A single tyrosine, reaching out from the end of a helix, gives this site its character: it offers a broad aromatic ring to pack against and a hydroxyl group to hydrogen-bond with. It belongs to UDP-N-acetyl-D-galactosamine dehydrogenase from Flavobacteriales, the target here, which may be shown as one domain of the full protein.

Target sequence: MIKNGISVNGATLLMLGITFKENCPDVRNTKIVDVIAALTDYGITVTIYDPLADTAAVKKEYNLVTLNTIPNAKFDAIVLGVAHADFLDLDFSIFKNSNSILYDVKGVLGNGVDGRL

The binder is a 76-residue minibinder built from three helices.

Starting binder sequence: NPDDEERERKRKLRRLMRQDKRYIRAIRRRGGASDRMMIRAIIILALIYVEMEGDPDNEEAQRLIRIMEALLAASQ

Backbone model:
Amino acid sequence: MIKNGISVNGATLLMLGITFKENCPDVRNTKIVDVIAALTDYGITVTIYDPLADTAAVKKEYNLVTLNTIPNAKFDAIVLGVAHADFLDLDFSIFKNSNSILYDVKGVLGNGVDGRL
Amino acid sequence: NPDDEERERKRKLRRLMRQDKRYIRAIRRRGGASDRMMIRAIIILALIYVEMEGDPDNEEAQRLIRIMEALLAASQ
Repeated sequence: MIKNGISVNGATLLMLGITFKENCPDVRNTKIVDVIAALTDYGITVTIYDPLADTAAVKKEYNLVTLNTIPNAKFDAIVLGVAHADFLDLDFSIFKNSNSILYDVKGVLGNGVDGRL
Repeated sequence: NPDDEERERKRKLRRLMRQDKRYIRAIRRRGGASDRMMIRAIIILALIYVEMEGDPDNEEAQRLIRIMEALLAASQ
């Protein structure tokens, strides 16, 4: 069966944040979950890091694993989904390989963005 | 008129769906030649879908469509 989507063959993406709004643990009604679902439908493997999120609630409500601690891995893409203060001083280079992209959904990073659309 | 608004929303959604197939086809023609572009396009498409599903007239969705068009044009 020919797939309708694009195969990225295990491309990895770090989603920074999953809460409803910045600087809070509330994960109810977050649209980040819908973005993750769409990315997964295109074949992207999504890792979620959010230092504030109620990870038990995320697992219960959305069946998603969320990390409260910084992952020790490199990713093909890094997406700032929620503008937690913890992310504004984060050294994104620790997640990057030579071809990684950094996409700022919120438009708040200003400096150090590896590329913009 | 609510019926006119609903027809316009459906028209915009159908247009996005046609653009999505065009974007996917353009990305496939480039294969793995530009992995960064393929990943960026997929991120933008995912954002467009989420924004358009909630509100087809969403200004953010329209901005994202313009960014996708520019990305594909620059890849020519």

Every structure here, and every gain or loss in binding, comes from computation and not from an experiment.

The tyrosine is the target's Tyr42. Around it lie greasy residues (Ile6, Val8, Ile44), and further along are a nonpolar patch (Leu13, Val79, Ile101), an acidic pair (Asp76, Asp114) and a basic residue, Lys31. The binder's second helix covers most of this surface. In the starting model its Ile42 and Leu45 pack against Tyr42, while Asp20 on helix 1 hydrogen-bonds to it. Each mutant below is compared with the working design, the best binder so far.

### Ile39Ser with Glu51Arg

Both changes fall on helix 2. What happens to predicted binding with Ile39Ser and Glu51Arg together is that it goes down. In the working design, Ile39 packs against the target's Ala11, Asp76 and Ile101, and Glu51 forms a salt bridge with Lys31. The mutant's modelled pose is too uncertain to read new contacts from. A likely reason is that serine is too small and polar to replace isoleucine, while arginine sets positive charge against Lys31; the pair can't be separated. The starting binder remains the working design.

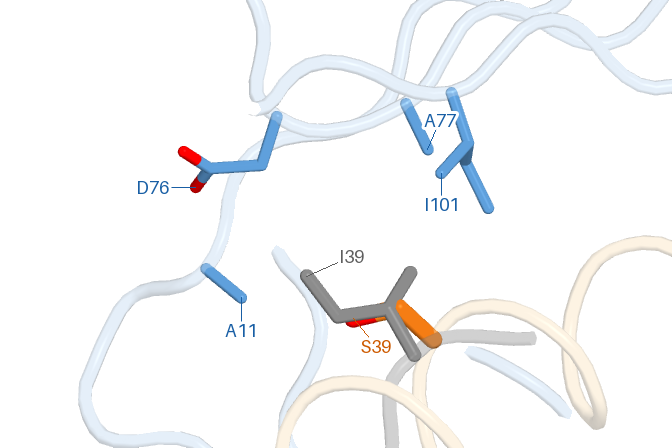
Ile39Ser on the binder, old side chain gray and new one orange, with the target's Ala11, Asp76, Ala77 and Ile101 in blue. The close-ups each come from a single predicted structure, whose polar contacts are dashed; the text goes by what most predictions agree on, which may be fewer bonds.

### Arg36Phe

This change is near the start of helix 2. If the binder is edited by Arg36Phe, it is predicted to bind the target less strongly. Arg36 hydrogen-bonds to the backbone of the target's Asn99, packs on Asn99 and Ile101, and forms a salt bridge with Asp114. Phenylalanine could still offer bulk, but it has no charge to pair with Asp114, which probably accounts for the loss. The mutant's own pose is unreliable, and the change is dropped.

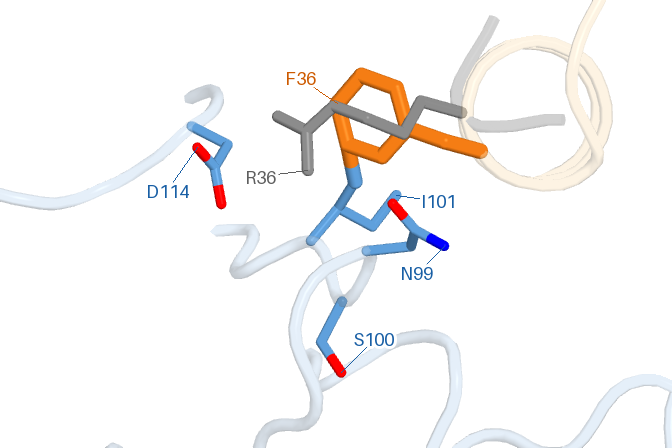
Arg36Phe beside the target's Asn99, Ser100, Ile101 and Asp114.

### Ile42Val with Leu47Val

Two helix 2 side chains are trimmed. Ile42Val with Leu47Val: the predicted call is far better. Val42 keeps its packing on the target's Val8, Tyr42 and Ile44 but loses Ile6, and Val47 makes only slight contact with Val35 and Val105, where Leu47 packed firmly. The binder also shifts. Ile24 leaves Ile6, while Glu69 and Leu72 on helix 3 move onto it and Gln76 hydrogen-bonds to the backbone of Ser7. Perhaps the smaller side chains let helix 3 settle closer, though the two changes can't be credited separately. This mutant becomes the working design.

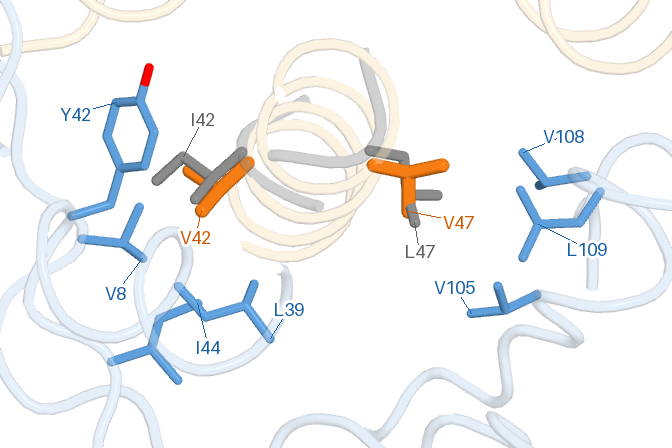
Ile42Val and Leu47Val near the target's Val8, Leu39, Tyr42, Ile44, Val105, Val108 and Leu109.

### Ile43Val with Glu51Gln

Both changes are again on helix 2. Predicted binding of the target by this binder after Ile43Val and Glu51Gln deteriorates sharply. Ile43 packs on the target's Leu13, Val79 and Tyr103, and Glu51 pairs with Lys31. Valine fills less of the nonpolar patch and glutamine carries no charge, so either change could plausibly hurt. No trustworthy pose exists to show which matters more. The working design stands.

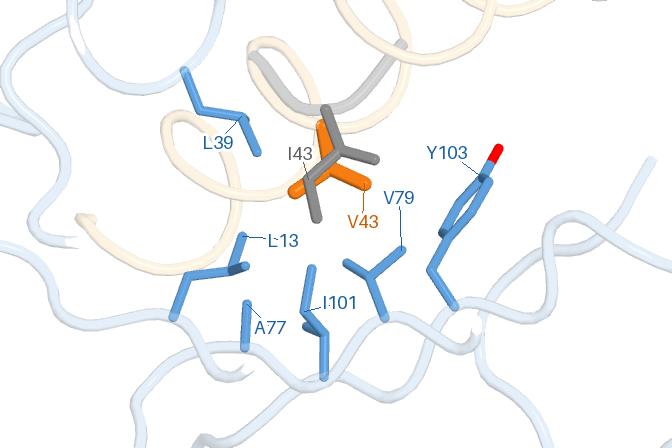
Ile43Val against the target's Leu13, Leu39, Ala77, Val79, Ile101 and Tyr103.

### Arg15Lys with Arg40Leu

One change is on helix 1, the other on helix 2. The modelled outcome of Arg15Lys with Arg40Leu is that it strongly destabilizes the complex with the target. Residue 15 has no steady target contact before or after. Arg40 only grazes Ile101, Tyr103, Asp114 and Gly115, whereas Leu40 packs on Ala11, Ile44, Asp76 and Ile101, but in a different overall pose. Extra packing evidently isn't enough; losing a positive charge near Asp114 may be part of the cost. Neither change is kept.

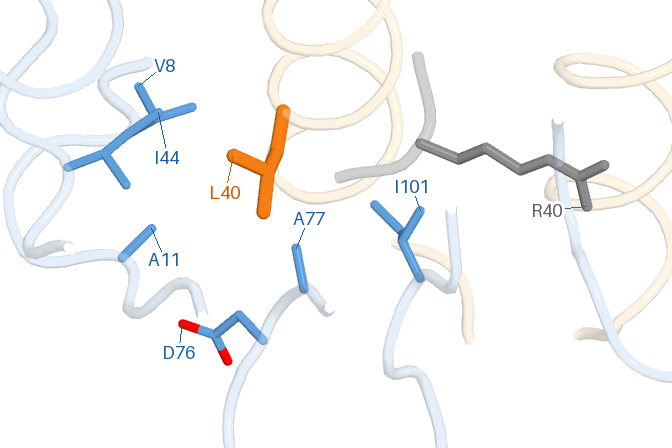
Arg40Leu, with the old binder laid onto the new pose, near the target's Val8, Ala11, Ile44, Asp76, Ala77 and Ile101.

### Arg40Tyr

The same helix 2 position now receives an aromatic side chain, alone. What happens to predicted binding with Arg40Tyr is that it goes down by a large margin. Arg40 touches the target lightly, at Ile101, Tyr103, Asp114 and Gly115, and the mutant's pose is too doubtful to show what Tyr40 does. As with leucine, the change removes a positive charge near Asp114, a reason that would fit both results. Arg40 stays.

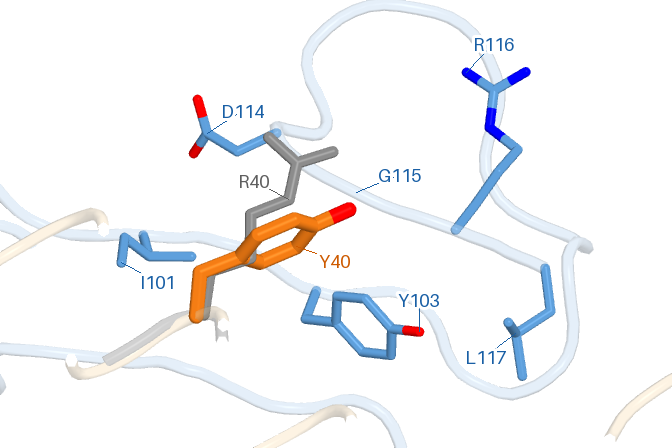
Arg40Tyr near the target's Ile101, Tyr103, Asp114, Gly115, Arg116 and Leu117.

### Lys12Met

This change is on helix 1. If the binder is edited by Lys12Met, it is predicted to bind the target far less strongly. The result is surprising: Lys12 sits near the target's Lys31, a like charge, so removing it might be expected to help. The mutant has no dependable pose, and the known contacts don't explain the loss. Lys12 remains in the working design.

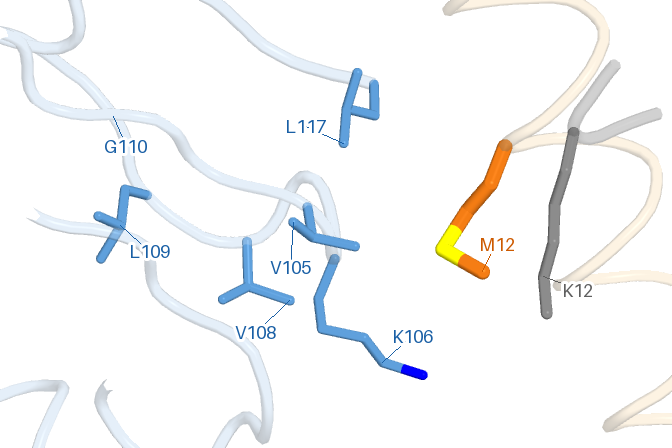
Lys12Met near the target's Val105, Lys106, Val108, Leu109, Gly110 and Leu117.

### Leu72Tyr with Ala73Val

These neighbours lie on helix 3. Leu72Tyr with Ala73Val: the predicted call is far worse. Leu72 packs on the target's Ile6, and Ala73 lightly touches the same residue. Both replacements are larger, so crowding around Ile6 is a reasonable suspicion, but the mutant's pose is too uncertain to confirm it or to divide the blame. Both changes are set aside.

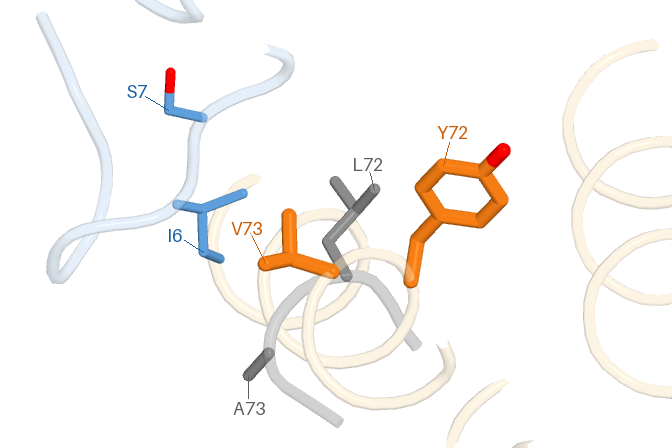
Leu72Tyr and Ala73Val beside the target's Ile6 and Ser7.

### Asp35Arg

Here a negative side chain at the start of helix 2 becomes a positive one. Predicted binding of the target by this binder after Asp35Arg improves greatly. Asp35 has no steady contact with the target; Arg35 packs on Ala11 and forms a salt bridge with Asp76. Gln19 also gains a hydrogen bond to Tyr103, while Arg36 loses one to the backbone of Ser100 and Lys12 comes near Lys106. The likeliest reason is charge: arginine suits the acidic Asp76 where aspartate doesn't. Arg35 joins the working design.

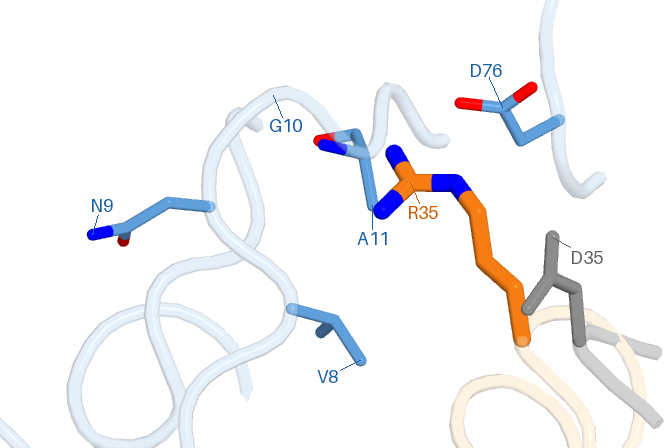
Asp35Arg near the target's Val8, Asn9, Gly10, Ala11 and Asp76.

### Arg35Gln

The new arginine is now replaced by a neutral polar residue. The modelled outcome of Arg35Gln is that it strongly destabilizes the complex with the target. Gln35 has no salt bridge with Asp76 and barely reaches Ala11. Lys12 also moves away from Lys106, which relieves a like-charge contact without rescuing the mutant. Glutamine is polar but uncharged, so the loss is consistent with a need for positive charge here. Arg35 is retained.

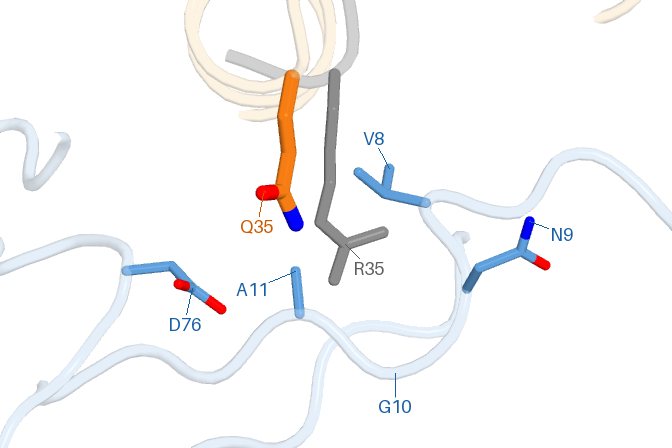
Arg35Gln near the target's Val8, Asn9, Gly10, Ala11 and Asp76.

### Glu69Phe

This change puts an aromatic ring on helix 3. What happens to predicted binding with Glu69Phe is that it goes down by a wide margin. Glu69 hydrogen-bonds to the target's Asn4 and Tyr42 and packs on Ile6; Phe69 packs on Tyr42 alone. Elsewhere, Arg35 loses its salt bridge with Asp76 and Ile39 its packing there. Phenylalanine can't replace the hydrogen bonds, which probably contributes to the loss. Glu69 stays.

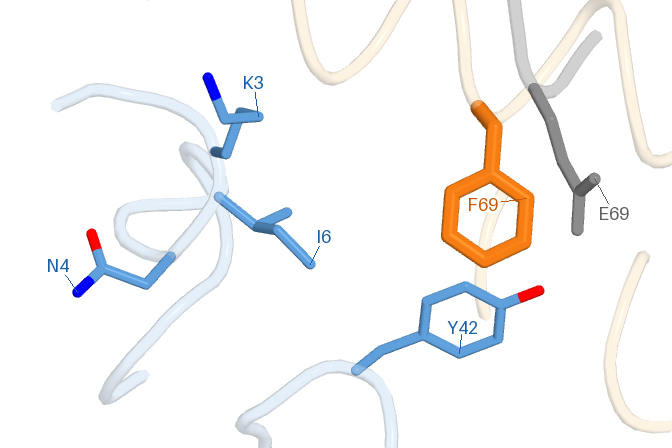
Glu69Phe near the target's Lys3, Asn4, Ile6 and Tyr42.

### Arg35Trp with Val50Asn

Two helix 2 positions change together. If the binder is edited by Arg35Trp and Val50Asn, it is predicted to bind the target less strongly. Trp35 packs on Val8, Gly10 and Ala11 but gives up the salt bridge with Asp76. Asn50 keeps Val35 but loses Lys31 and Asp34, and Glu51 no longer pairs with Lys31. Tryptophan's lack of charge may matter, but the pair leaves the cause open. Neither change is carried forward.

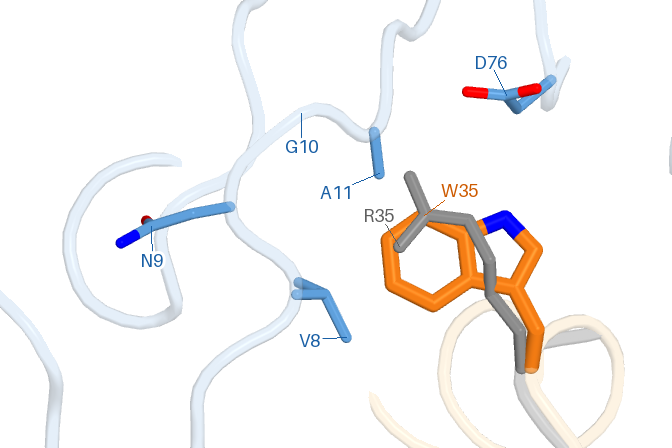
Arg35Trp near the target's Val8, Asn9, Gly10, Ala11 and Asp76.

### Val50Thr

Position 50 is now changed alone. Val50Thr: the predicted call is no real difference. Thr50 packs on Lys31, Asp34 and Val35 just as Val50 does, and adds a hydrogen bond to the backbone of Val35. Threonine's similar size probably explains why it fits. In this model Arg35 loses its contacts with Ala11 and Asp76, a reminder that one salt bridge doesn't settle the result. With no clear gain, Val50 stays.

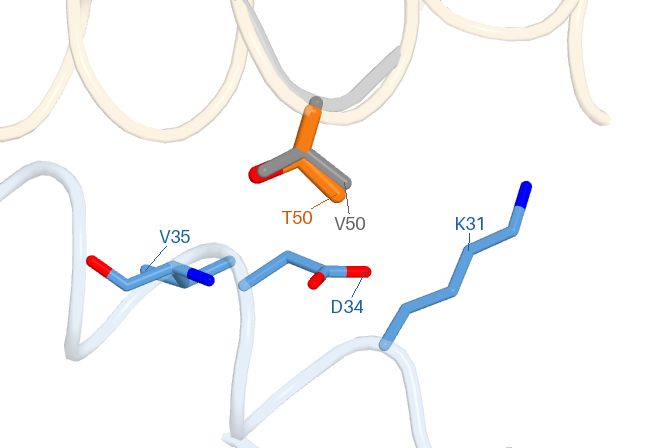
Val50Thr against the target's Lys31, Asp34 and Val35.

### Tyr49Lys

An aromatic residue on helix 2 becomes a basic one. Predicted binding of the target by this binder after Tyr49Lys improves. Tyr49 hydrogen-bonds to and packs on the target's Lys3; Lys49 instead hydrogen-bonds to Tyr42, and Glu69 now packs on Tyr42 as well. A plausible reason is that the change strengthens the hold on Tyr42 by more than the loss of Lys3 costs. Lys49 enters the working design.

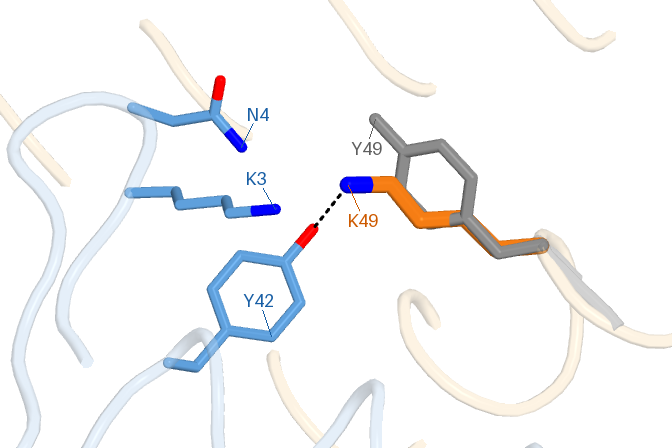
Tyr49Lys near the target's Lys3, Asn4 and Tyr42.

### Val42Ile with Gln76Asn

One change restores isoleucine on helix 2; the other shortens a side chain in the final loop. The modelled outcome of Val42Ile with Gln76Asn is that it leaves the complex with the target about as stable as before. Ile42 packs on Tyr42 and Ile44, as Val42 does. Asn76 keeps its packing on Ile6 and its hydrogen bond to the backbone of Ser7, adding one to that of Gly5. Such similar side chains plausibly do similar work. The working design is unchanged.

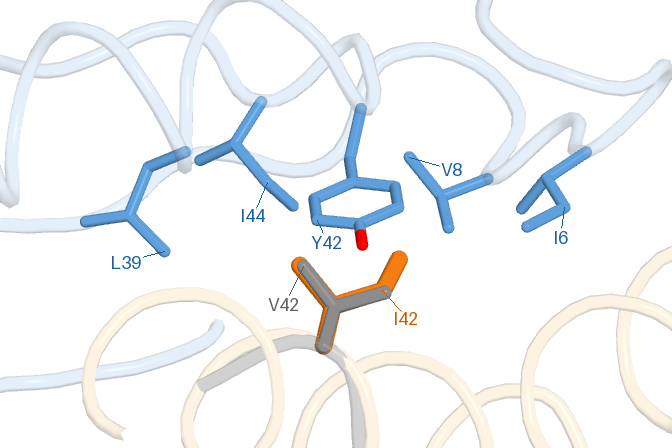
Val42Ile near the target's Ile6, Val8, Leu39, Tyr42 and Ile44.

### Ala73Val

This helix 3 change now appears by itself. What happens to predicted binding with Ala73Val is that it stays about where it was. Ala73 barely meets Ile6, while Val73 packs on Gly5 and Ile6. The added contact is probably too small to count. The result also hints that Leu72Tyr did most of the harm in the earlier pair, although the working design has changed since. Ala73 is kept.

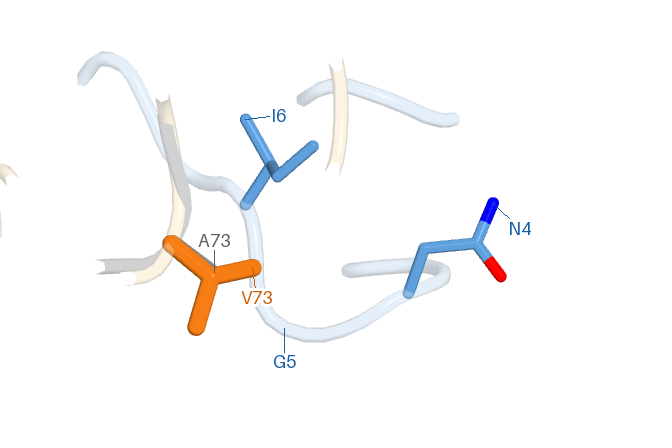
Ala73Val beside the target's Asn4, Gly5 and Ile6.

### Val42Ile

The helix 2 change is tested without its earlier partner. If the binder is edited by Val42Ile, it is predicted to bind the target about as strongly. Ile42 keeps Tyr42 and Ile44 and adds Val8, while Gln76 gains packing on Ser7. Both side chains are nonpolar and close in size, which may be why the site accepts either. Val42 remains.

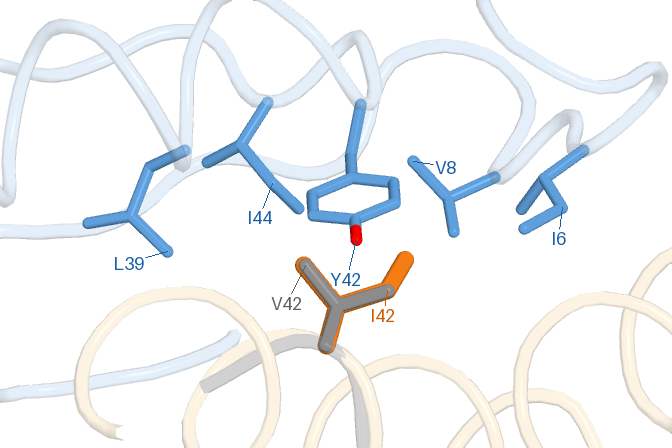
Val42Ile, made alone, near the target's Ile6, Val8, Leu39, Tyr42 and Ile44.

### Ala46Val

A small side chain in the middle of helix 2 grows. Ala46Val: the predicted call is worse. Ala46 packs on Ala38 and Leu39; Val46 touches these and also Val35 and Tyr42. Yet Val42 loses Ile44, Ile43 loses Val79 and Leu45 loses Tyr42. The added bulk probably disturbs its neighbours' packing. Ala46 stays.

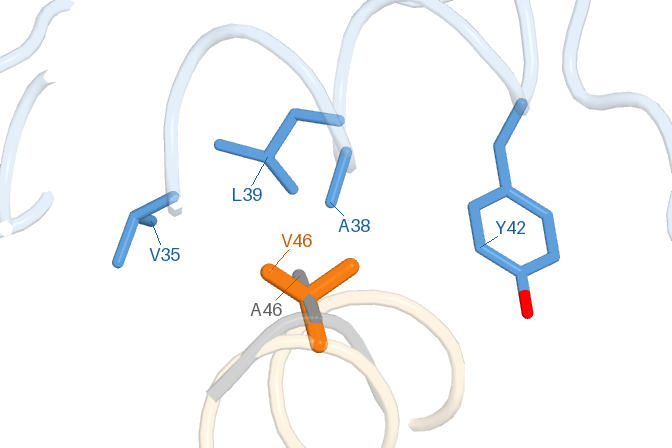
Ala46Val against the target's Val35, Ala38, Leu39 and Tyr42.

### Asp20Leu

The last position considered is on helix 1. Predicted binding of the target by this binder after Asp20Leu remains comparable. Asp20 bonded to Tyr42 in the starting model, but in the working design it has no steady target contact, and neither does Leu20. That probably explains the small effect, even though Arg40 loses its packing on Tyr103. The change isn't adopted.

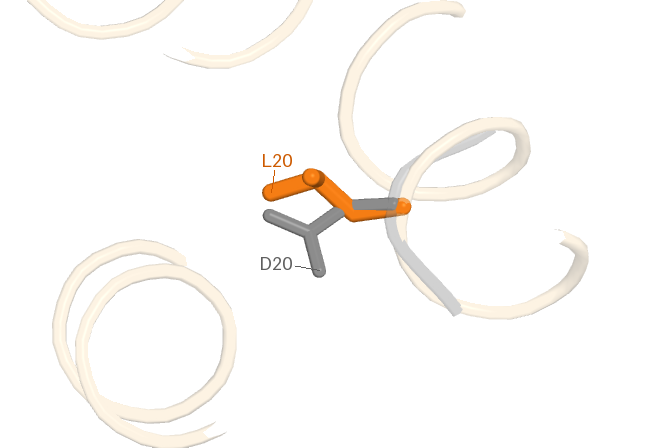
Asp20Leu, with no target residue close enough to be drawn.

### The final design and what the target wants

The best design carries Asp35Arg, Ile42Val, Leu47Val and Tyr49Lys, and is predicted to bind far better than the starting binder.

Final binder sequence: NPDDEERERKRKLRRLMRQDKRYIRAIRRRGGASRRMMIRAVIILAVIKVEMEGDPDNEEAQRLIRIMEALLAASQ

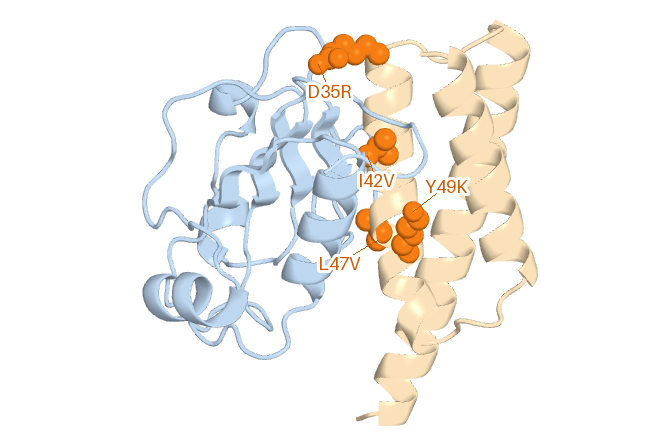
The whole final complex, target pale blue and binder pale orange, with the side chains that differ from the start as orange spheres.

Helix 2 carries most of this interface. The predictions favor a nonpolar core facing the target: isoleucine at 39 and 43, and valine or isoleucine at 42. The evidence for 39 and 43 comes from paired changes, so it is suggestive only. Position 46 favors alanine over valine, and position 50 accepts valine or threonine. The gain that came with Val42 and Val47 can't be assigned to either, though the later tolerance of Ile42 hints that position 47 matters more.

Around that core, the predictions favor positive charge at 35, 36 and 40, near Asp76 and Asp114. Neutral replacements lose at all three, though one loss at 35 and one at 40 came with a second change. Arg35's partners also vary: in the final model it hydrogen-bonds to the backbone of Asn9 instead of pairing with Asp76.

Tyr42 wants both packing and polar partners, supplied by Val42, Leu45, Lys49 and Glu69. On helix 3, glutamate is favored over phenylalanine at 69, and leucine at 72 is the cautious choice for Ile6. Lys12 is worth keeping, though its contacts don't show why.

What to avoid, then, is trading a charged or hydrogen-bonding side chain for a greasy one merely to gain contact, or adding bulk where the fit is already close. Position 20 appears free to vary.